Target, a winged helix-turn-helix transcriptional regulator from an actinomycete (possibly one domain of it): MHSDQQICRTSQDAIEFIGRRWVGVVLIAGYLGASRFSEYRRFSAGISDRVLAQRLRELEQHGLIERTVVPTMPVQISYAPTPRGRSLVQALQPLVDWWHELPTPLTDAPTTPRESADTAGTGPRRS
Binder, starting design: SSPEEEAEDLRLFRRMFRRAREEGVLKLFLFLAAGSGPPGVFRRIFRERFRAMEEAGRFDEELAERTLERLERAA

Predicted complex (target, then binder):
């Protein structure tokens, strides 16, 4: 019987979720300042409205994006990353660097913010 | 699509590009944006240059900035 508790979820579940189409793009759009549904859609060109709505709901359910009703006239819906969602985006940067190494001559410093010792994976890369 | 929509897309893209540079996630942003960038002629030109960098395994931040500036002037 699979557990409903997040503590019992496997690392495979986390990897499969973040690797699902559009999840990373939508989360990154929010990290970079997308707020209204139309802004997410513009950044995620090619996504249908139905799929985008589903991805935002899934991200909300995982505690990565917060949906807020702004009491304006007319009422406005805003989607913004939670602190946990922002941390996830920052954690994706080293993965992208590892996958797609870029030549950065004469610099050892990563472009990412300073963090724990396990970020010392800035391997040399020449081309 | 319409010229107004393209102008809005470019402004959003530029704002997000600047934010990504400030936050230190520029490579992540450009890599993902190349696969899902906004429509339009200026966006297609930018995507073509970014795709070439991705295929070569090289990212040129200065070229990306100059490309964005050129698209901004055309808009």
């Amino acid at each position: 019987m699979h557990s409903d508790q997040q503590i019992c979820r496997t690392s495979q579940d986390a990897i499969e979720f973040i690797g699902r189409r559009w999840v990373g793009v939508v989360l990154i759009a929010g990290y970079l300042g997308a707020s209204r549904f139309s802004e997410y859609r513009r950044f995620s060109a090619g996504i249908s409205d139905r799929v985008l709505a589903q991805r935002l709901r899934e991200l909300e359910q995982h505690g990565l994006i917060e949906r807020t009703v702004v009491p304006t006239m007319p009422v406005q819906i805003s989607y913004a990353p939670t602190p946990r969602g922002r941390s996830l985006v920052q954690a994706l940067q080293p993965l992208v660097d590892w996958w797609h190494e870029l030549p950065t001559p004469l610099t050892d410093a990563p472009t990412t913010p300073r963090e724990s010792a396990d970020t010392a994976g800035t391997g040399p890369r020449r081309s | 699509s319409s010229p107004e929509e393209e102008a809005e897309d470019l402004r959003l893209f530029r704002r997000m590009f600047r934010r990504a540079r400030e936050e230190g996630v520029l490579k992540l942003f450009l890599f993902l944006a190349a696969g899902s960038g906004p429509p339009g002629v200026f966006r297609r030109i930018f995507r073509e240059r970014f795709r070439a960098m991705e295929e070569a395994g090289r990212f040129d931040e200065e070229l990306a900035e100059r490309t964005l500036e050129r698209l901004e002037r055309a808009a």

Both the structures and the binding outcomes described here were computed from models of the target and binder together; nothing was measured.

## Mutant 1: Glu8Val/Leu32Ile/Ser36Tyr

This triple mutant changed one residue in the binder's helix 1 and two in helix 2. The modelled interaction stayed about as strong as before, so the starting design remained the running best. Glu8 had formed a salt bridge with the target's Arg42, whereas Val8 could only pack against it. Ile32 kept the old contact with the target's Ile28 and added Phe43. Tyr36 replaced a serine that had made only slight contact, and it packed on the target's Trp22 and Val25 while its backbone paired with that of Ala45. The binder also shifted in its pose. One plausible reading is that the new nonpolar contacts made up for the lost salt bridge, but the three effects cannot be separated.

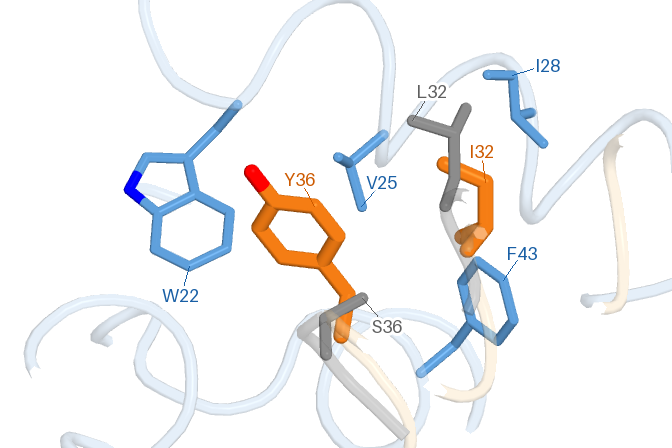
Close-up of Ser36Tyr and Leu32Ile with the target's Trp22, Val25, Ile28 and Phe43; the old side chains are gray, the new ones orange and the target's residues blue. Throughout, dashed lines are the polar contacts of just the one model drawn; a bond that most other predictions lack is treated as absent in the text.

## Mutant 2: Glu5Asp

This single replacement, near the start of helix 1, shortened an acidic side chain without changing its charge. It made no real difference to the predicted binding, and the running best was kept. Before the change, the backbone of Glu5 hydrogen-bonded to the target's Arg42. Asp5 had no lasting contact with the target at all. Since the prediction hardly moved, that hydrogen bond probably contributed little.

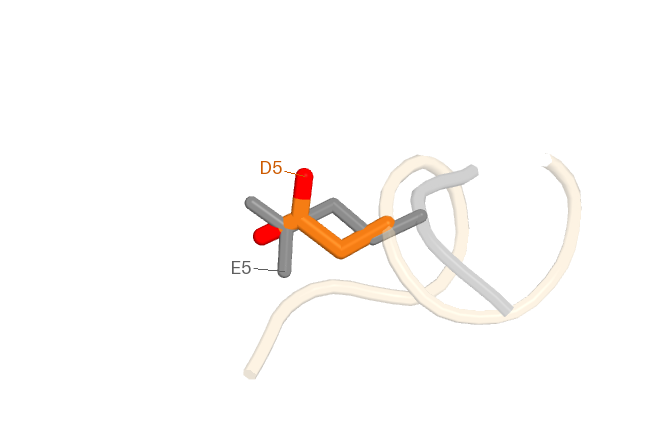
Close-up of Glu5Asp, with no target residue close enough to be drawn.

## Mutant 3: Asp9Asn/Met16Ser/Leu26Phe

Two replacements fell in helix 1 and one in helix 2. The mutant is expected to be a weaker binder, and it was set aside. In the running best, Asp9 formed a salt bridge with the target's Arg42, Met16 packed on Ala29, Leu32 and Phe43 of the target, and Leu26 only grazed Gln93. The model could not place the mutant dependably, so its new contacts cannot be read. Serine is small and polar, which probably suits the nonpolar surface under position 16 poorly, but the loss belongs to the three replacements together.

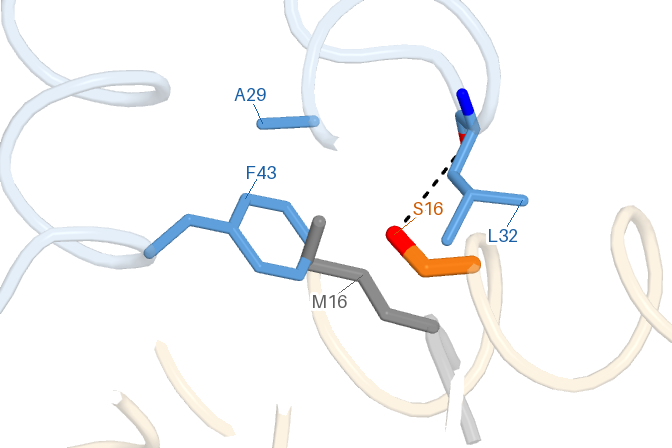
Close-up of Met16Ser with the target's Ala29, Leu32 and Phe43.

## Mutant 4: Glu8Trp/Met16Ile/Val25Phe

Here two helix 1 residues and the first part of helix 2 received new side chains, all of them nonpolar. The modelled interaction became much weaker, and the running best did not change. The residues replaced were Glu8, with its salt bridge to the target's Arg42; Met16, lying on Ala29, Leu32 and Phe43; and Val25, resting against the target's Tyr31. Again no trustworthy placement emerged, so there are no new contacts to compare. Tryptophan cannot replace the negative charge of Glu8, which may be part of the problem, though no single replacement can be blamed.

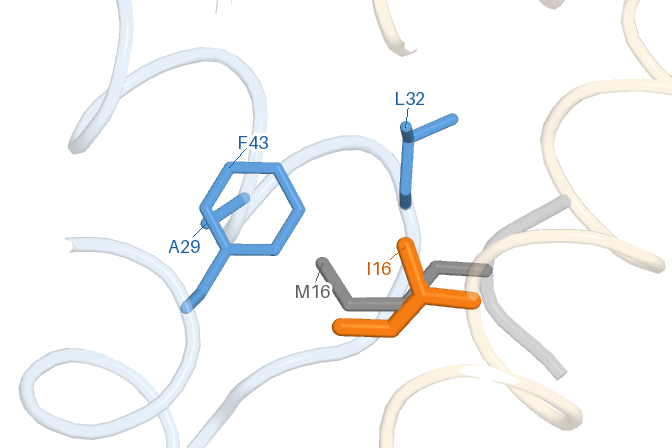
Close-up of Met16Ile with the target's Ala29, Leu32 and Phe43.

## Mutant 5: Leu32Ile

This replacement, already seen in the first mutant, was now tested alone. Its predicted strength was level with that of the running best, which stayed in place. Leu32 sits in helix 2 and packed on the target's Ile28. Ile32 held that contact and reached Phe43 as well. The two side chains are equally nonpolar and similar in size, which probably explains why the exchange was so nearly neutral.

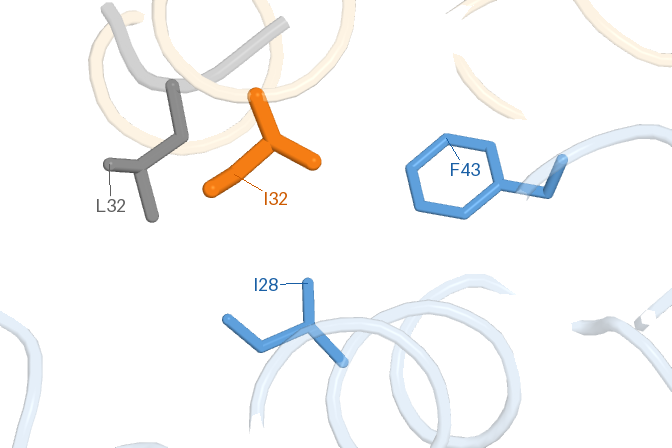
Close-up of Leu32Ile with the target's Ile28 and Phe43.

## Mutant 6: Phe59Tyr

Phe59 lies in the loop after helix 3, and this replacement added a hydroxyl group to its ring. The mutant is expected to bind about as well as the running best, so nothing was carried forward. Phe59 had no lasting contact with the target, while Tyr59 packed on the target's His100. Elsewhere, the side chain of the binder's Arg19 gained a hydrogen bond to the backbone of Tyr31. More contacts did not bring a better prediction, and the model gives no clear reason why.

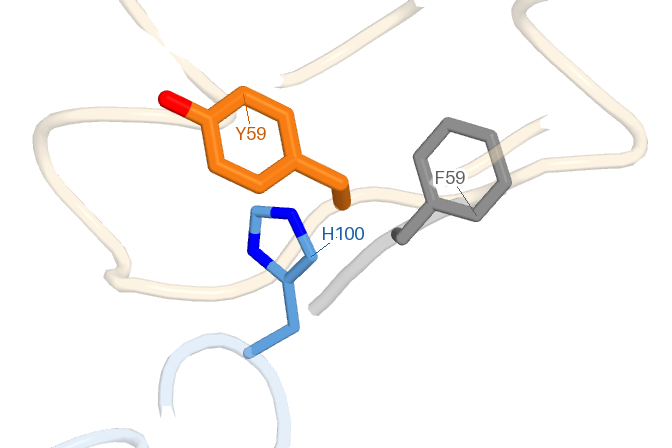
Close-up of Phe59Tyr with the target's His100.

## Mutant 7: Gly35Arg

Gly35 sits near the end of helix 2, and the replacement gave it a long, positively charged side chain. The mutant is expected to be a stronger binder, and it became the new running best. The contacts say little about why. Gly35 had touched nothing on the target, and Arg35 made only light contact with Val25 and Ala45. Arginine generally suits a helix better than glycine does, so a steadier helix 2 is one possible explanation, but the interface does not show it.

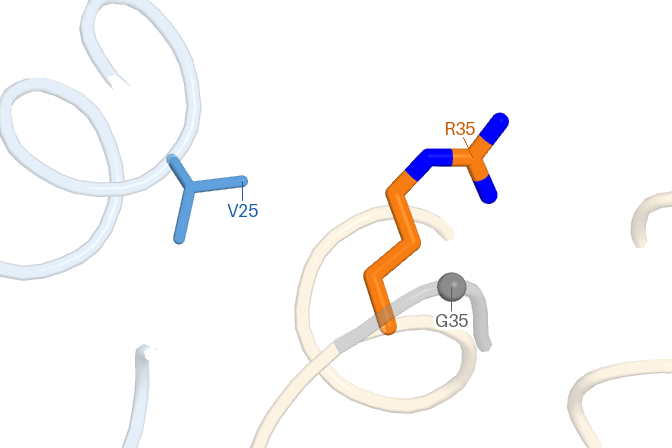
Close-up of Gly35Arg with the target's Val25.

## Mutant 8: Asp9Asn/Phe31Tyr/Pro38Ser

Built on the Arg35 design, this mutant changed helix 1, helix 2 and the loop that follows. Its modelled interaction was weaker, and the running best was retained. Asp9 had both packed on the target's Arg42 and formed a salt bridge with it; Asn9 kept only a hydrogen bond. Phe31 had packed on the target's Val25 and Ile28, but Tyr31 packed on His100 instead. At position 38, a faint contact with Arg42 gave way to faint contacts with Phe43 and Ala45, and the binder's Ala20 gained packing on the target's Leu32. Losing the negative charge opposite Arg42 is a likely contributor, though the three replacements were never separated.

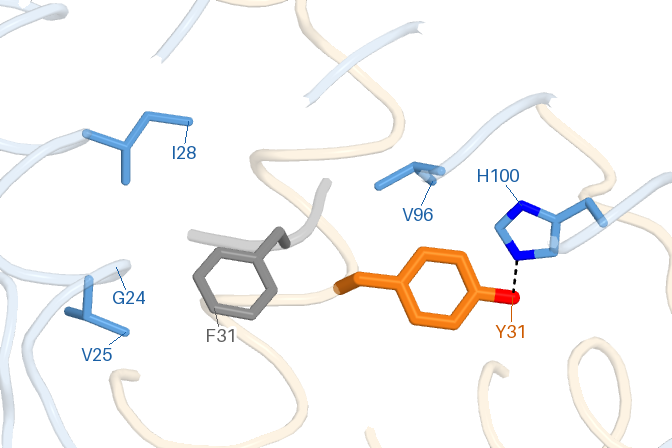
Close-up of Phe31Tyr with the target's Gly24, Val25, Ile28, Val96 and His100.

## Mutant 9: Val25Ser/Lys27Arg/Phe42Leu

Two of these replacements are in helix 2, and the third is in helix 3. The prediction came out roughly level, and the running best stood. Val25 had packed on the target's Tyr31; Ser25 made only light contacts with Tyr31, Leu32 and Gln93. Arg27 preserved the salt bridge that Lys27 had made with the target's Asp97, and it packed on Asp97 and His100. Position 42 had no lasting contact before or after. Arginine carries the same positive charge as lysine, which fits the surviving salt bridge.

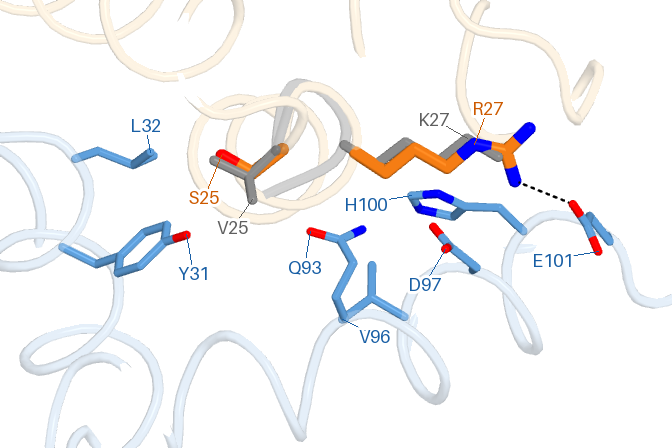
Close-up of Lys27Arg and Val25Ser with the target's Tyr31, Leu32, Gln93, Val96, Asp97, His100 and Glu101.

## Mutant 10: Leu28Ser/Gly37Pro/Pro38Phe

This mutant altered the middle of helix 2 and two neighbouring residues in the loop after it. It is expected to be a weaker binder, and the running best was unchanged. Leu28 had packed on five target residues, Ile28, Val89, Leu92, Gln93 and Val96, and its backbone had hydrogen-bonded to Gln93. Ser28 kept only hydrogen bonds to Gln93 and Asp97. Pro37 packed on the target's Ala45 and Phe38 on Phe43, but the pose shifted and the binder's Lys27 lost its salt bridge with Asp97. A small polar serine probably cannot replace leucine's nonpolar packing, although the two loop replacements may have contributed.

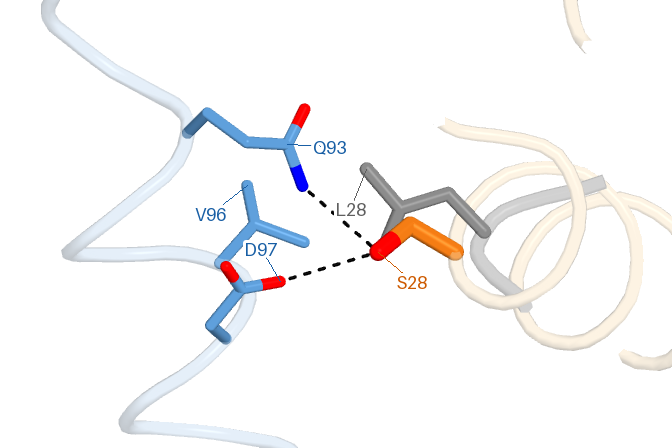
Close-up of Leu28Ser with the target's Gln93, Val96 and Asp97.

## Mutant 11: Glu23Arg

A single replacement near the end of helix 1 reversed the charge of the side chain. The modelled interaction got weaker, and the running best held its place. Glu23 had hydrogen-bonded to the target's Tyr31 and packed on it. Arg23 still packed there, with its hydrogen bond now going to the Tyr31 backbone, and the binder's Ala20 gained packing on the target's Leu32. These contacts look much like the old ones, so they do not explain the loss.

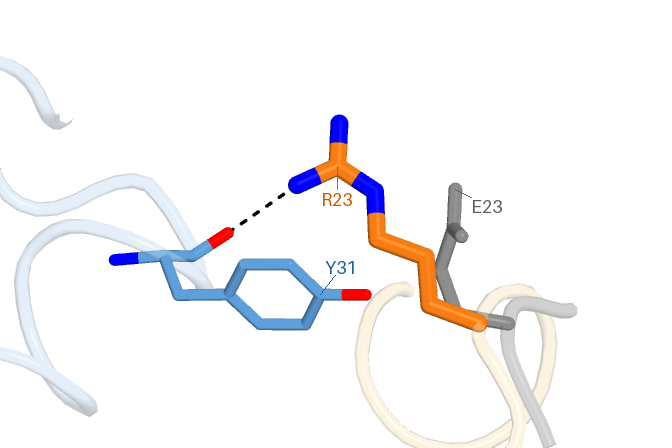
Close-up of Glu23Arg with the target's Tyr31.

## Mutant 12: Val25Ala/Leu32Val/Val41Thr

Two helix 2 side chains were trimmed, and a valine in helix 3 became threonine. The mutant is expected to be a much stronger binder, and all three replacements were carried forward in the new running best, alongside Arg35. Ala25 made only light contacts with the target's Tyr31, Leu32 and Gln93, where Val25 had packed on Tyr31. Val32 kept Ile28 and Phe43 but gave up Ala29. Position 41 touched nothing either way. The gains appeared elsewhere: the binder's Arg15 hydrogen-bonded to the backbone of Gly33, Lys27 hydrogen-bonded to Thr104, and Ala33 packed on Phe43. Smaller side chains may have let the binder settle more closely, but the credit is shared among the three.

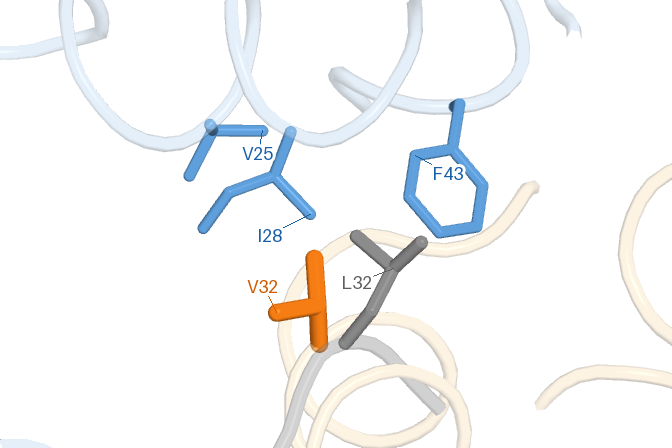
Close-up of Leu32Val with the target's Val25, Ile28 and Phe43.

## Mutant 13: Lys27Arg/Gly37Phe/Glu48Ala

These replacements fell in helix 2, the following loop and helix 3. The modelled interaction became much weaker, and the running best stayed as it was. Lys27 now had a rich set of contacts: packing and a salt bridge with the target's Asp97, and hydrogen bonds to Thr104 and to the backbone of Leu102. Arg27 kept only the salt bridge. Phe37 packed on the target's Phe43, and position 48 had no contact before or after. The binder's Phe13, Phe50 and Phe59 also lost contacts with Phe43, Leu102 and Pro103 respectively. The equal charge of arginine evidently did not preserve lysine's other contacts, but this mutant alone cannot say which replacement did the harm.

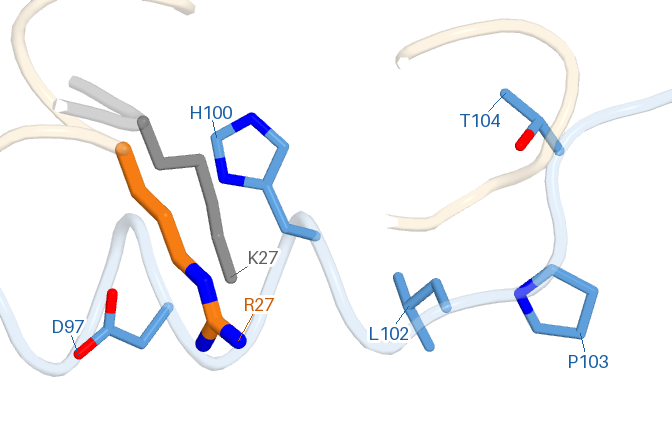
Close-up of Lys27Arg with the target's Asp97, His100, Leu102, Pro103 and Thr104.

## Mutant 14: Lys27Arg/Ser36Ala/Gly37Phe

The replacements at 27 and 37 returned, now joined by one at the end of helix 2. This time the predicted binding was about equal to that of the running best, which was kept. Arg27 packed on the target's Asp97 and His100 and held the salt bridge. Ala36 lost the backbone pairing with Ala45 but packed on Phe43, while Phe37 paired through its backbone with Arg42 and packed on Ala45. The pose shifted, trading some contacts of Met16, Phe29 and Phe31 for new ones at Asp9, Leu12 and Gly24. The different pose may have offset the losses, but the contacts do not prove it.

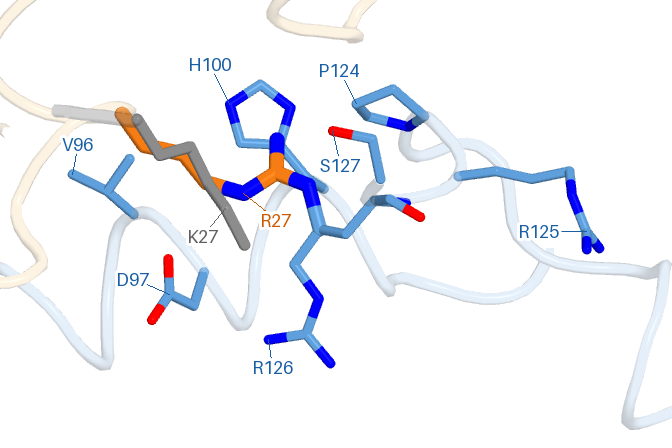
Close-up of Lys27Arg with the target's Val96, Asp97, His100, Pro124, Arg125, Arg126 and Ser127.

## Mutant 15: Lys27Arg

Here the helix 2 replacement stood alone. It is expected to make a much weaker binder, and the running best was not displaced. Arg27 still packed on the target's Asp97, but the salt bridge and the hydrogen bonds to Thr104 and the Leu102 backbone were gone. Asp9 gained packing on Arg42, while the binder's Ala33, Pro38 and Phe50 lost theirs on Phe43, Arg42 and Leu102. Arginine is bulkier than lysine, and that difference in size may be enough to disturb this closely contacted spot.

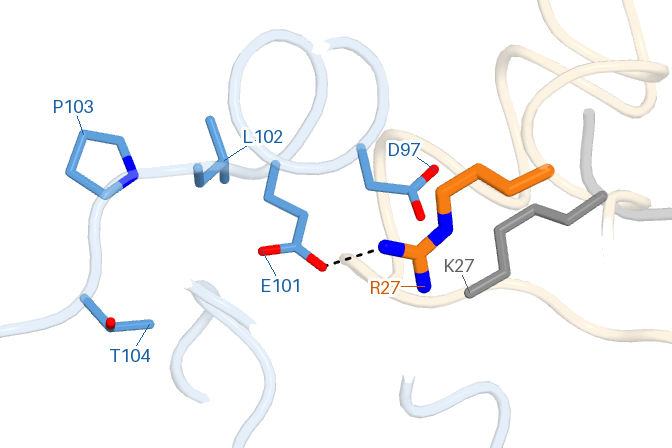
Close-up of Lys27Arg with the target's Asp97, Glu101, Leu102, Pro103 and Thr104.

## Mutant 16: Gly37Phe

The loop replacement was also tested alone. The modelled interaction was much weaker, and the running best went unchanged. Gly37 had only brushed the target's Arg42, Phe43 and Ala45, whereas Phe37 packed on Phe43. Against that gain, the binder's Phe13 lost its own packing on Phe43, Met16 lost Ala34, and Lys27 lost its salt bridge with Asp97. The large ring probably crowds a place that suits glycine, at the expense of established contacts.

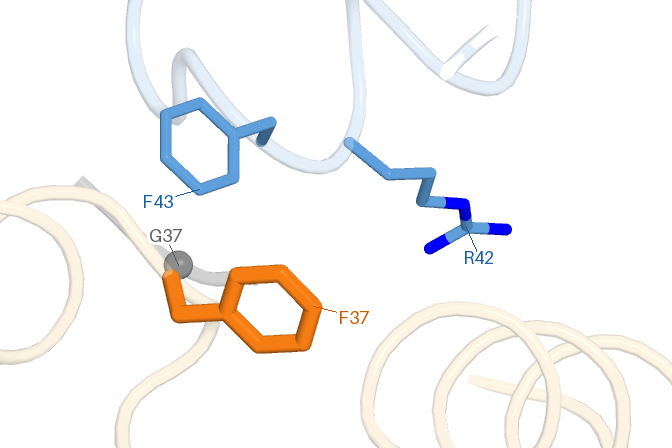
Close-up of Gly37Phe with the target's Arg42 and Phe43.

## Mutant 17: Lys27Arg/Gly37Phe/Asp60Pro

The pair at 27 and 37 was combined with a proline in the loop after helix 3. A much weaker binder is expected, and the running best was retained. Arg27 kept only the salt bridge with the target's Asp97, and Phe37 packed on Phe43. Position 60 touched nothing in either version. In a shifted pose, the binder's Ser36 exchanged its backbone pairing with Ala45 for contacts with Phe43, where Phe13 and Ala33 lost their packing. Lys27Arg and Gly37Phe were each costly alone, so the result needs no special role for Pro60.

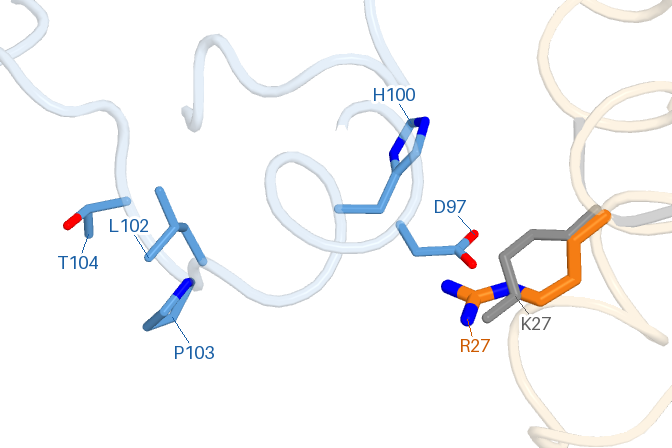
Close-up of Lys27Arg with the target's Asp97, His100, Leu102, Pro103 and Thr104.

## Mutant 18: Ala20Arg/Glu55Arg/Gly57Arg

Three arginines were introduced, one in helix 1, one in helix 3 and one in the loop after it. The modelled interaction became much weaker, leaving the running best in place. Ala20 had lightly touched the target's Leu32, Gly57 had lightly touched Leu102 and Pro103, and Glu55 had no contact. The model gave no reliable placement for the mutant. A large charged side chain is probably a poor match for Leu32, but the three arginines were not tested apart.

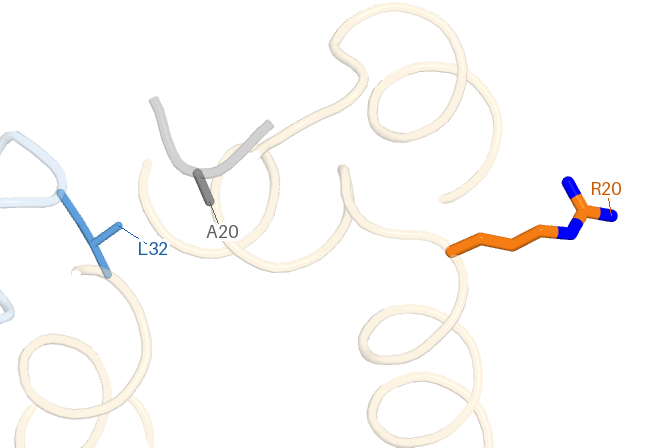
Close-up of Ala20Arg with the target's Leu32.

## Mutant 19: Ser1Pro/Met16Ala/Lys27Arg

This mutant changed the first residue, the middle of helix 1 and position 27 in helix 2. It is expected to be a weaker binder, so the running best stood. Met16 had packed on the target's Ala29, Leu32, Ala34 and Phe43; Ala16 reached only Phe43. Arg27 again kept just the salt bridge with Asp97, and position 1 made no contact either way. The pose shifted, and the binder's Arg15 lost its hydrogen bond to the Gly33 backbone. Alanine's small size fits the lost packing, but Lys27Arg was costly alone, so the share due to position 16 is uncertain.

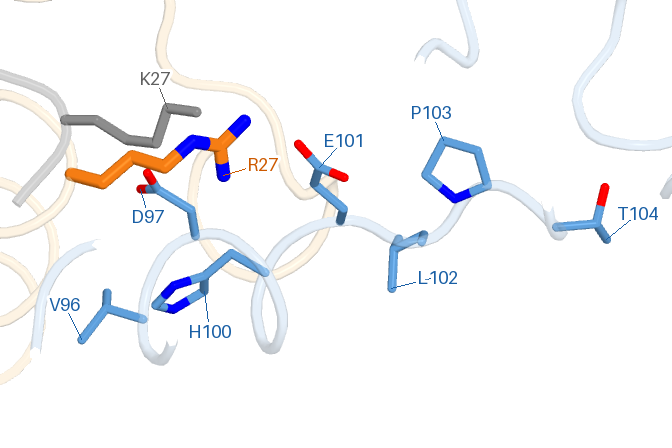
Close-up of Lys27Arg with the target's Val96, Asp97, His100, Glu101, Leu102, Pro103 and Thr104.

## The best design

The last running best is the overall best: the starting design with Val25Ala/Leu32Val/Gly35Arg/Val41Thr. It is predicted to bind much more strongly than the start.

Final binder: SSPEEEAEDLRLFRRMFRRAREEGALKLFLFVAARSGPPGTFRRIFRERFRAMEEAGRFDEELAERTLERLERAA

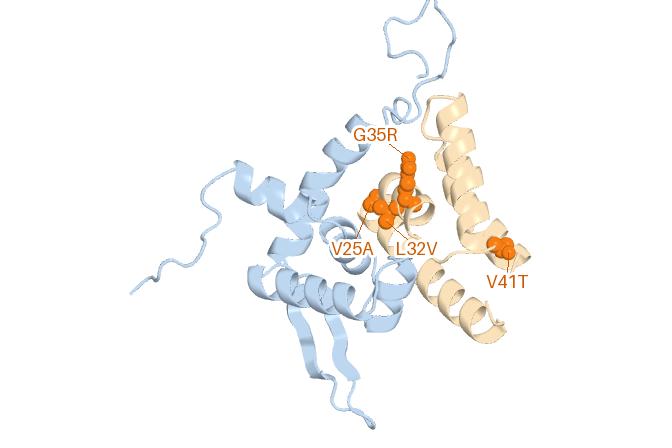
The whole final complex, with the target in pale blue, the binder in pale orange and the side chains that differ from the start shown as orange spheres.

## What this target wants from a binder

The predictions favor a helix 1 that offers acids to the target's Arg42 and Glu23 to its Tyr31. Asp9 forms the salt bridge in the final model, and both mutants with Asn9 were weaker, though always in company. Arg23 was weaker by itself. Position 16 seems to want a long, nonpolar side chain over Ala29, Leu32 and Phe43: serine, isoleucine and alanine all appeared in weaker mutants, but never alone.

In helix 2, Lys27 is the clearest requirement. It meets Asp97, Leu102 and Thr104, and arginine was much worse by itself in the final background, even though two combinations containing it came out level. Leucine at 28 and phenylalanine at 31 supply nonpolar packing, and their polar replacements appeared only in weaker combinations. Position 32 accepts compact nonpolar side chains, with isoleucine neutral and valine part of the best design. Position 25 tolerates small residues, while phenylalanine there belonged to a much weaker mutant. Arginine at 35 helped on its own, for reasons the contacts do not reveal.

The predictions advise against filling the position of Gly37 with a large ring, and against adding arginines around positions 20, 55 and 57, although those three were tested only together. Positions 5 and 59 tolerated conservative changes. The broader lesson is that a matching charge or an extra contact is not enough: a replacement also has to leave the neighbouring contacts intact.